Side-chain choices for a minibinder against a bacterial epimerase/dehydratase protein

The target is a bacterial NAD-dependent epimerase/dehydratase domain-containing protein: MAADARVALVAGATGLVGREILARLLADKSWSAVHCVGRRKPDSVHPSLVVHLTDSLTEFPAPPVDDVFIALGTTIKVAGSQQAFRAVDFDAVVALARSARAAGATRLGIVSAMGADTESPVFYNRVKGEMEDAVSQLGYNSVVFARPSVLAGDRAVLAQATRPGEQLALVAMRLLKPLIPRNYRVVAAADVAAALVNAVKAGQPGRRVLLSGELQFS

The starting binder, our first lead, is a 92-residue helical minibinder: SSAEEEEKMSPEEKFLLRQAMFMIKFNIDFVTKGLKKYKKEGGKDMKLKKFLLIIIPLTLIVAYFAKDKFGDFMVDELLDILKKLFKELEAA

Structure prediction before any mutation:
Amino acid sequence: MAADARVALVAGATGLVGREILARLLADKSWSAVHCVGRRKPDSVHPSLVVHLTDSLTEFPAPPVDDVFIALGTTIKVAGSQQAFRAVDFDAVVALARSARAAGATRLGIVSAMGADTESPVFYNRVKGEMEDAVSQLGYNSVVFARPSVLAGDRAVLAQATRPGEQLALVAMRLLKPLIPRNYRVVAAADVAAALVNAVKAGQPGRRVLLSGELQFS
Amino acid sequence: SSAEEEEKMSPEEKFLLRQAMFMIKFNIDFVTKGLKKYKKEGGKDMKLKKFLLIIIPLTLIVAYFAKDKFGDFMVDELLDILKKLFKELEAA
Repeated sequence: MAADARVALVAGATGLVGREILARLLADKSWSAVHCVGRRKPDSVHPSLVVHLTDSLTEFPAPPVDDVFIALGTTIKVAGSQQAFRAVDFDAVVALARSARAAGATRLGIVSAMGADTESPVFYNRVKGEMEDAVSQLGYNSVVFARPSVLAGDRAVLAQATRPGEQLALVAMRLLKPLIPRNYRVVAAADVAAALVNAVKAGQPGRRVLLSGELQFS
Repeated sequence: SSAEEEEKMSPEEKFLLRQAMFMIKFNIDFVTKGLKKYKKEGGKDMKLKKFLLIIIPLTLIVAYFAKDKFGDFMVDELLDILKKLFKELEAA
């Protein structure tokens, strides 16, 4: 078919999940060009990669793209305040998704979080839920949210707590562990990326949420 | 800065803290939903009430550990919510 190659946009390509998304897109011939946008260049070097350096995602005019991947998450601690967290995890996400939609994008994939819920008493969870609702109203044909529970980096076999408070916390966490369903277990960043890319590529119309169980079977 | 502190933690410490923070947030949502269910059903399920009242102190222990690693503004919100949930559940 004459229109079989697509153009992707990735935000957050230097982050834990975003770097895996970028690598997958560059390795897949379904995308003839992959744009990334952010403050820093990714480590990747590839003929299909187009880098856009910017200090402001809220004012970035997206190029013509078909598929948008956003993996911008930060923690409130790193952001420095609830206000700064919202500026990234809501304002920047929504603004970028809106810009790309206006530039022609029809499919959107976003790394959100387990517990995203506009009604949550937890601020982090509310912001994630509000972001999901806001981007779902932008007119994308297909919107996919990956909601990972706990992202795995390298797991140390020998990690242990040696302070009294840490030992007590480890006991408390062990007692609380049965409360957490198996479907909410630790998810590798590469598996999150694979599941999200595959779901966006499939392009199922409407809103889809990928939970930890679906993320683990990439 | 907070970003510099987080980068200096070992991978093992980062992973442990991510698990703790997820557990605190998950348990807050769990207790919140459990309290709503308890009230909606007429406040009669004393086994549910007692179970939720056990979960909160365990979660507070995890939260104080995370406060030691993350700082005031993030964990203080979670601690405040847990304390509020405890009082609300006792009163129910």

The site on the target includes a largely hydrophobic stretch from L168 to P181, a helical patch around K77, and loops around V122 and L151. All structures and binding effects described here are computed, not measured.

The first candidate combines F30->Y and F73->P, and against the current lead it ties on predicted affinity. Tyrosine keeps the contact with target L179. Proline trades target I76, G80 and S81 for K77, while binder M74 reaches target Y124, so gains may offset losses. Neither mutation is kept.

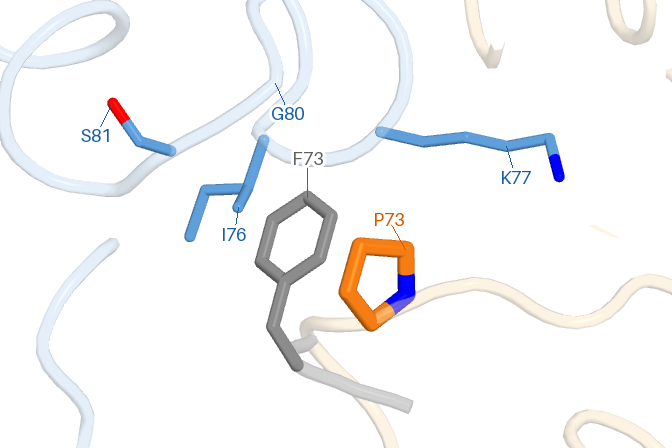
F73->P beside target I76, K77, G80 and S81, with the old side chain gray, the new one orange and target residues blue. The close-ups each come from a single predicted structure, whose polar contacts are dashed; the text counts only contacts that most of the models share.

Against the current lead, R18->F with F30->Y likely loses heavily on modelled binding. The complex cannot be placed reliably. Since Y30 was tolerated before, suspicion falls on replacing R18, whose hydrogen bond to the backbone of target L151 a phenylalanine side chain cannot make.

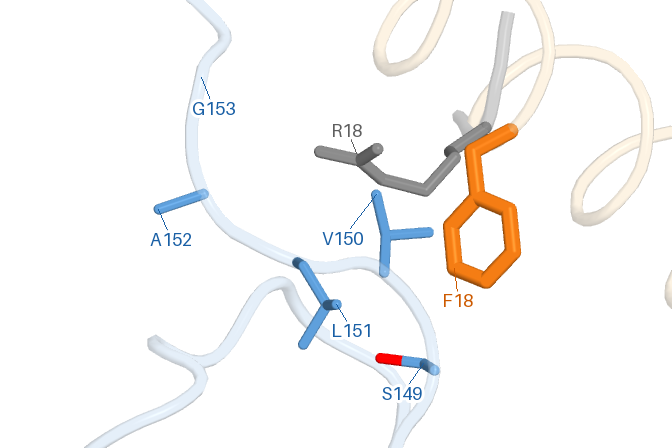
R18->F beside target S149 through G153.

Binding is next computed for F26->I with K69->W, which hurts it badly. In the lead, F26 rests against target L179, I180, P181 and Y184, and K69 forms a salt bridge with target E166. Losing either could matter, but the new contacts are too uncertain to read.

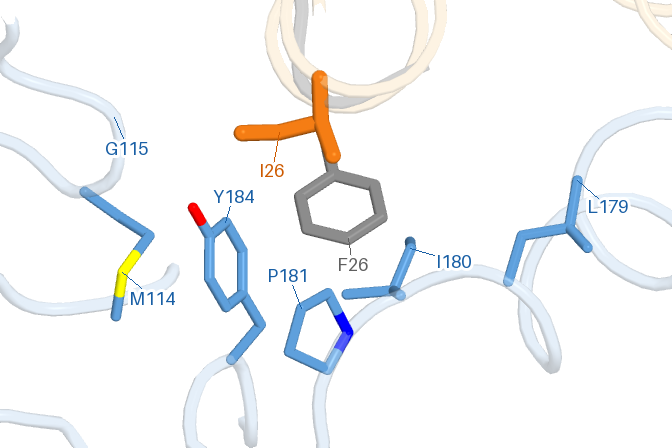
F26->I beside target L179, I180, P181 and Y184.

The prediction for N27->H is probably no real difference. Asparagine only grazes target L176 and L179, whereas histidine lies against these and I180 and hydrogen-bonds to the L176 backbone. The cost of burying a polar ring may cancel the benefit, and the lead stands.

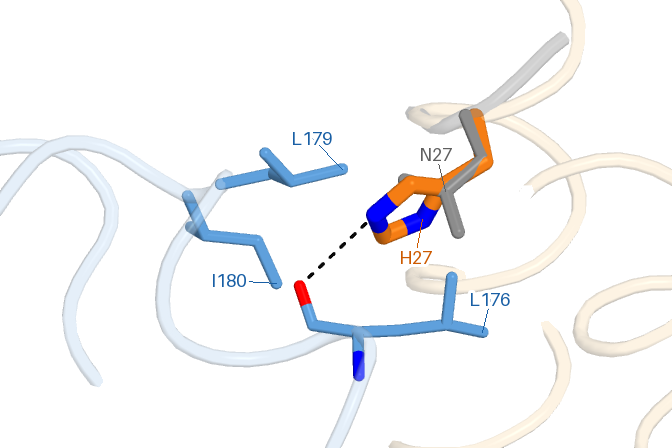
N27->H beside target L176, L179 and I180.

I81->F is a large predicted loss for binding. From the binder's fourth helix, I81 meets target P121 and V122. No dependable arrangement emerges with phenylalanine, perhaps because the ring is too bulky beside this loop.

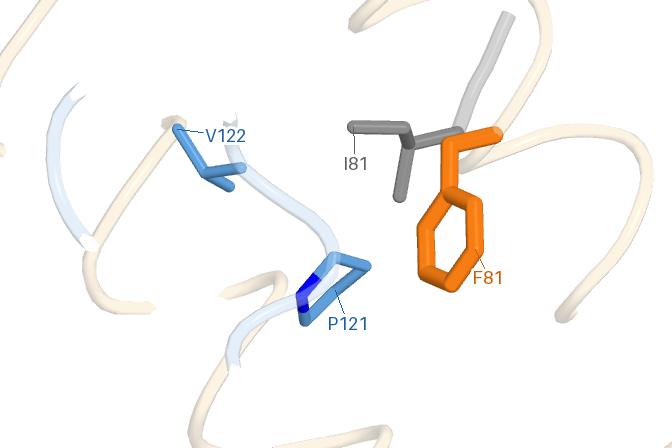
I81->F beside target P121 and V122.

Against the current lead, the S2->Y and R18->V candidate loses on predicted affinity. S2 and R18 hydrogen-bond to the target backbone at K77 and L151, respectively. The new geometry is unresolved, but another loss without R18 is consistent with that arginine mattering.

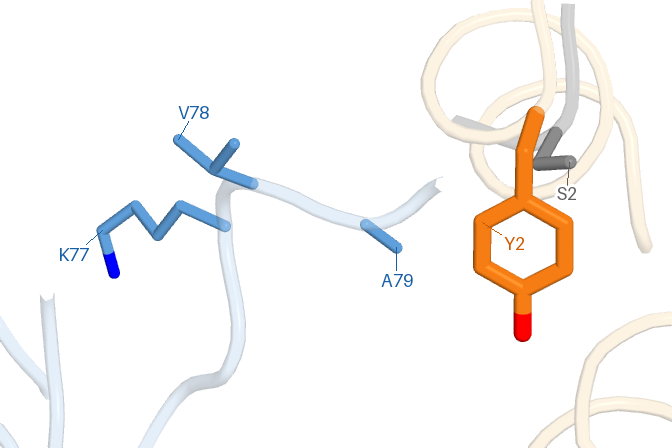
S2->Y beside target K77, V78 and A79.

E6->Y with N27->F likely wins over the current lead on modelled binding. E6 hardly reaches the target, while tyrosine lies against target K77 and V78. F27 covers target L176, L179 and I180, although binder F26 and F30 give up L179. Both new rings plausibly bury nonpolar surface, so neither gets sole credit. The pair is carried forward.

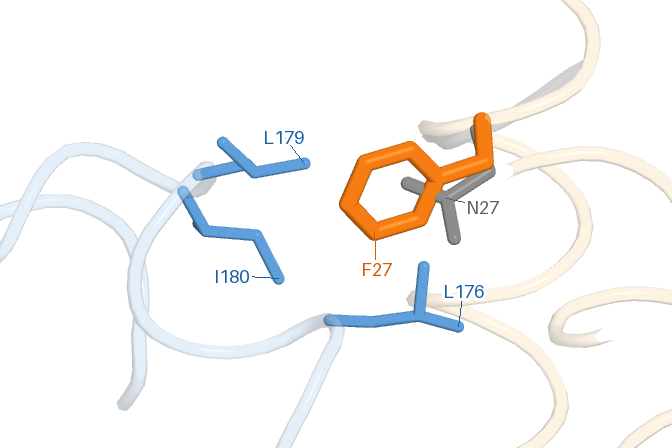
N27->F beside target L176, L179 and I180.

Binding is modelled for Q19->W with I28->F, which weakens it sharply. Q19 sits at the edge of target V150 and M173, and I28 touches target V122. Either larger side chain might crowd the interface, though there is no trustworthy structure to show it.

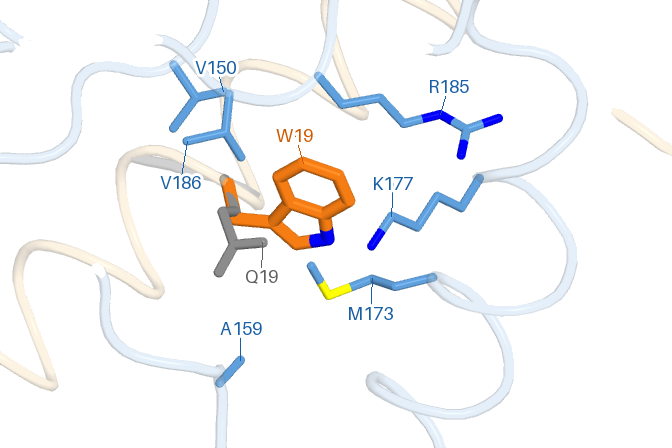
Q19->W, laid onto the lead's pose, near target V150, M173 and K177.

The computed verdict on F26->Y with F27->G is probably a loss in affinity. Y26 adds contacts with target L179 and Y184, including a hydrogen bond to the L179 backbone. Glycine, however, abandons target L176, L179 and I180, and binder M23 slips off L176. Lost packing and glycine's tendency to loosen helices may outweigh the additions.

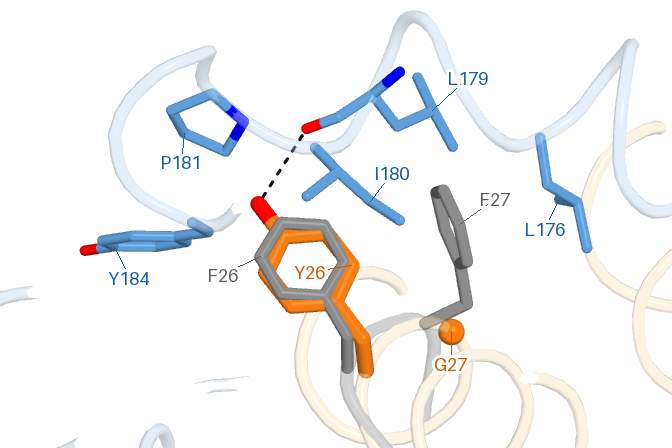
F26->Y and F27->G beside target L176, L179, I180, P181 and Y184.

K25->R is a predicted gain for binding. Both side chains lie against target V122 and Y124, and binder F15 now also touches target A156. Arginine's flat guanidinium group may suit the tyrosine ring better, though its unchanged partners leave the cause open. R25 joins the lead.

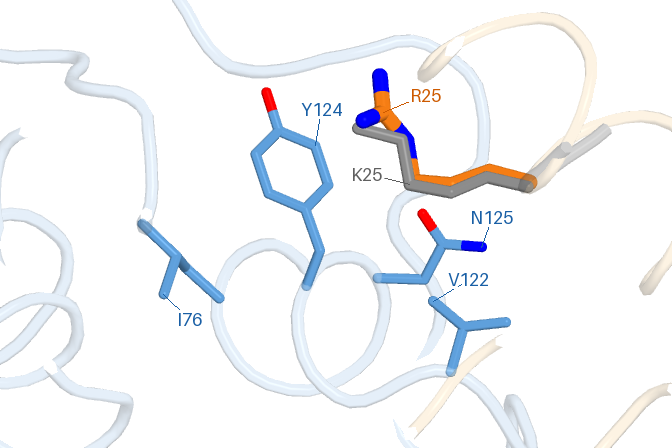
K25->R beside target V122, Y124 and N125.

Against the current lead, F73->P alone ties on predicted affinity. Proline keeps target G80 and exchanges S81 for K77, while binder M74 picks up target Q82. An aromatic ring seems dispensable here, but the lead retains F73.

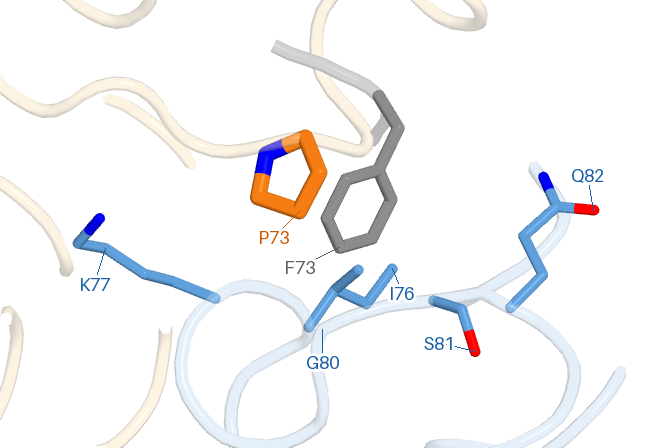
F73->P beside target K77, G80, S81 and Q82.

F26->V with F73->L likely falls far behind the current lead on modelled binding. Valine loses target I180 and P181 and only brushes M114, while leucine keeps target G80 but loses S81. Because position 73 tolerates even proline, shrinking F26 is the likelier cause.

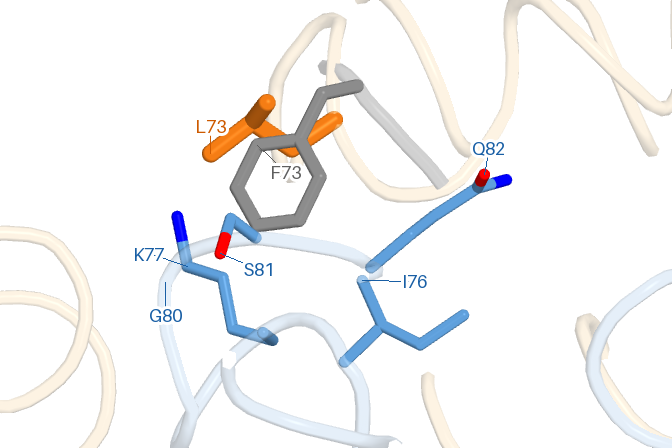
F73->L beside target I76, G80 and S81.

Binding is computed for F22->Y with I55->V, which hurts it. Y22 holds target M114 and S149 but loses V150 and I180, and the shorter V55 scarcely reaches target L176 and L179. Both mutations thin the hydrophobic packing, so either could be responsible.

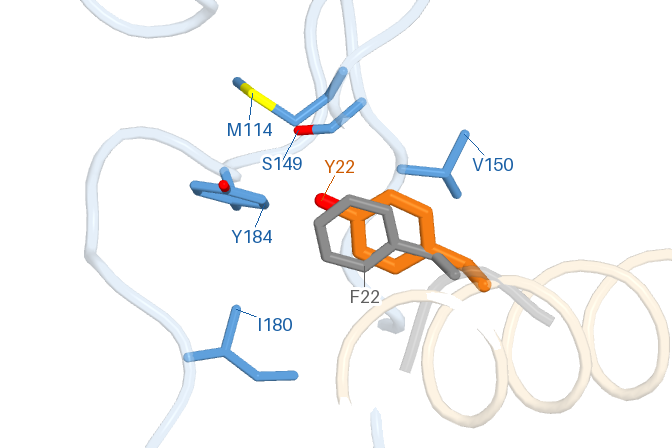
F22->Y beside target M114, S149, V150 and I180.

For Q19->R, the prediction is a probable loss in affinity. Arginine settles against target M173, which glutamine only skims, but binder K69 loses its salt bridge to target E166. That loss, or placing a charge beside nonpolar residues, may outweigh the closer fit.

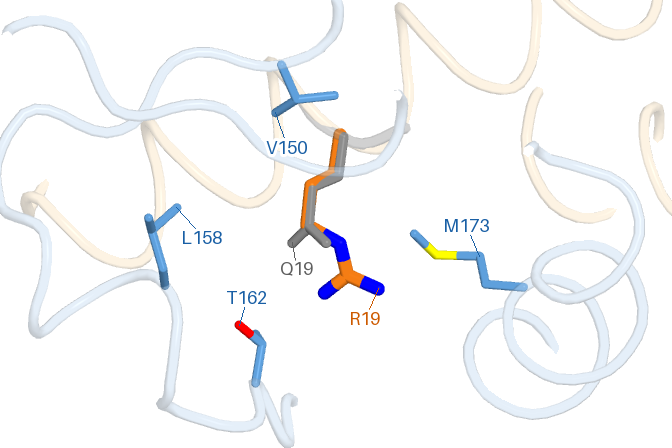
Q19->R beside target V150, L158 and M173.

F51->M is binding-neutral in the model. The ring touches target L179, whereas methionine finds no lasting partner. Elsewhere, binder F15 gains target L158 and binder A3 loses target V78. Position 51 appears peripheral, and the lead is unchanged.

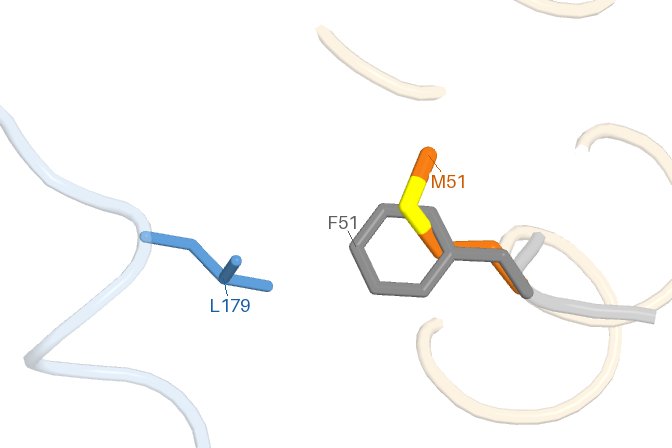
F51->M beside target L179.

Against the current lead, the M74->E candidate wins on predicted affinity. Glutamate contacts target I76 as methionine does, and binder F73 gains target K77. A negative charge may be welcome in the region of that lysine, but no new salt bridge appears, so this explanation is tentative. E74 is carried forward.

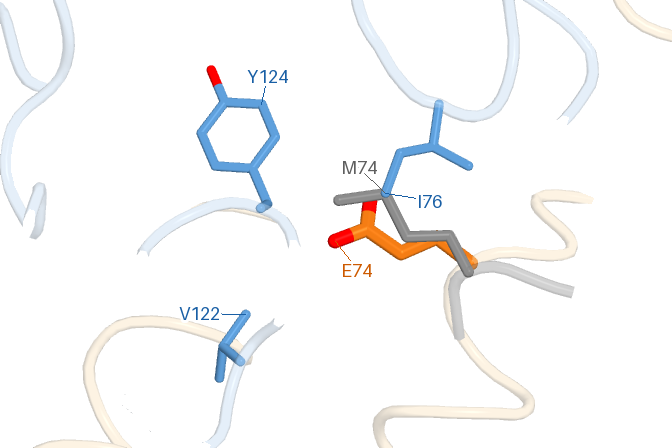
M74->E beside target I76, V122 and Y124.

F27->L likely ties with the current lead on modelled binding. Leucine keeps target L176 and L179 but misses I180, and binder D29 comes near the similarly charged target D117. A smaller hydrophobic side chain seems sufficient, though F27 stays.

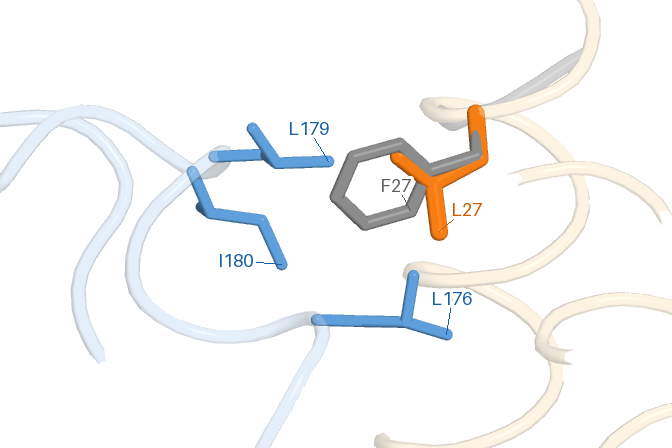
F27->L beside target L176, L179 and I180.

Binding is predicted for L16->M with F70->R, which damages it severely. Residue 16 shifts from target M173 to L170. The backbone hydrogen bond from F70 to target K77 gives way to an arginine pressed against that lysine, and binder S2 and E5 lose their hydrogen bond and salt bridge to it. Charge repulsion is a plausible cause, although M16 may contribute.

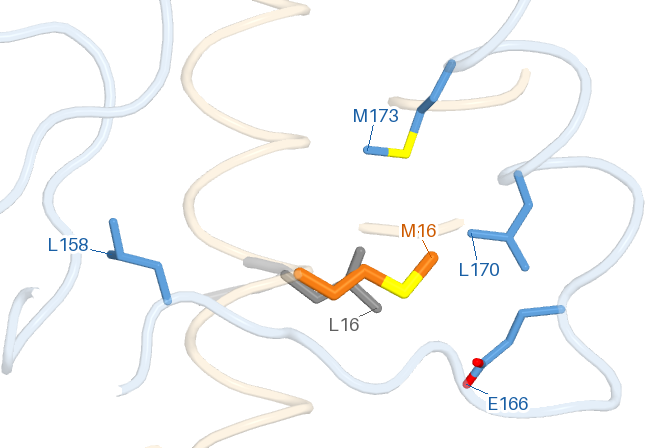
L16->M beside target L170 and M173.

The best design overall carries E6->Y, K25->R, N27->F and M74->E, and is predicted to bind far better than the start: SSAEEYEKMSPEEKFLLRQAMFMIRFFIDFVTKGLKKYKKEGGKDMKLKKFLLIIIPLTLIVAYFAKDKFGDFEVDELLDILKKLFKELEAA

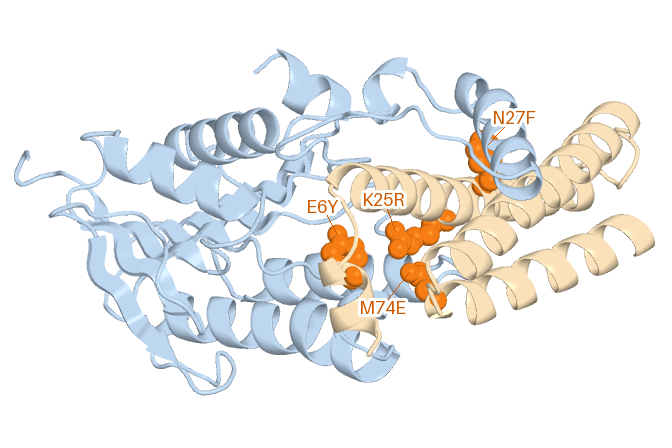
The final complex, with the target pale blue, the binder pale orange and side chains that differ from the start as orange spheres.

The predictions favor a hydrophobic face on the binder's second helix, with phenylalanine at 22 and 26 and phenylalanine or leucine at 27, gathered around target I180. From the third helix, I55 and L58 extend that cover over target L176. Near target P121 to Y124, the preferred binder residues are arginine over lysine at 25 and isoleucine over phenylalanine at 81.

Around target I76 to V78, the favored design offers S2, E5, Y6 and E74, combining hydrogen bonding, negative charge and aromatic packing. It also keeps R18 on the backbone of target L151 and K69 paired with target E166. Binder positions 30, 51 and 73 appear more forgiving.

The predictions argue against shrinking binder residue 26, enlarging 81 or placing arginine at 19. On the weaker evidence of paired mutations, as for residue 26, they also discourage replacing R18, putting glycine at 27 or setting a positive charge against target K77.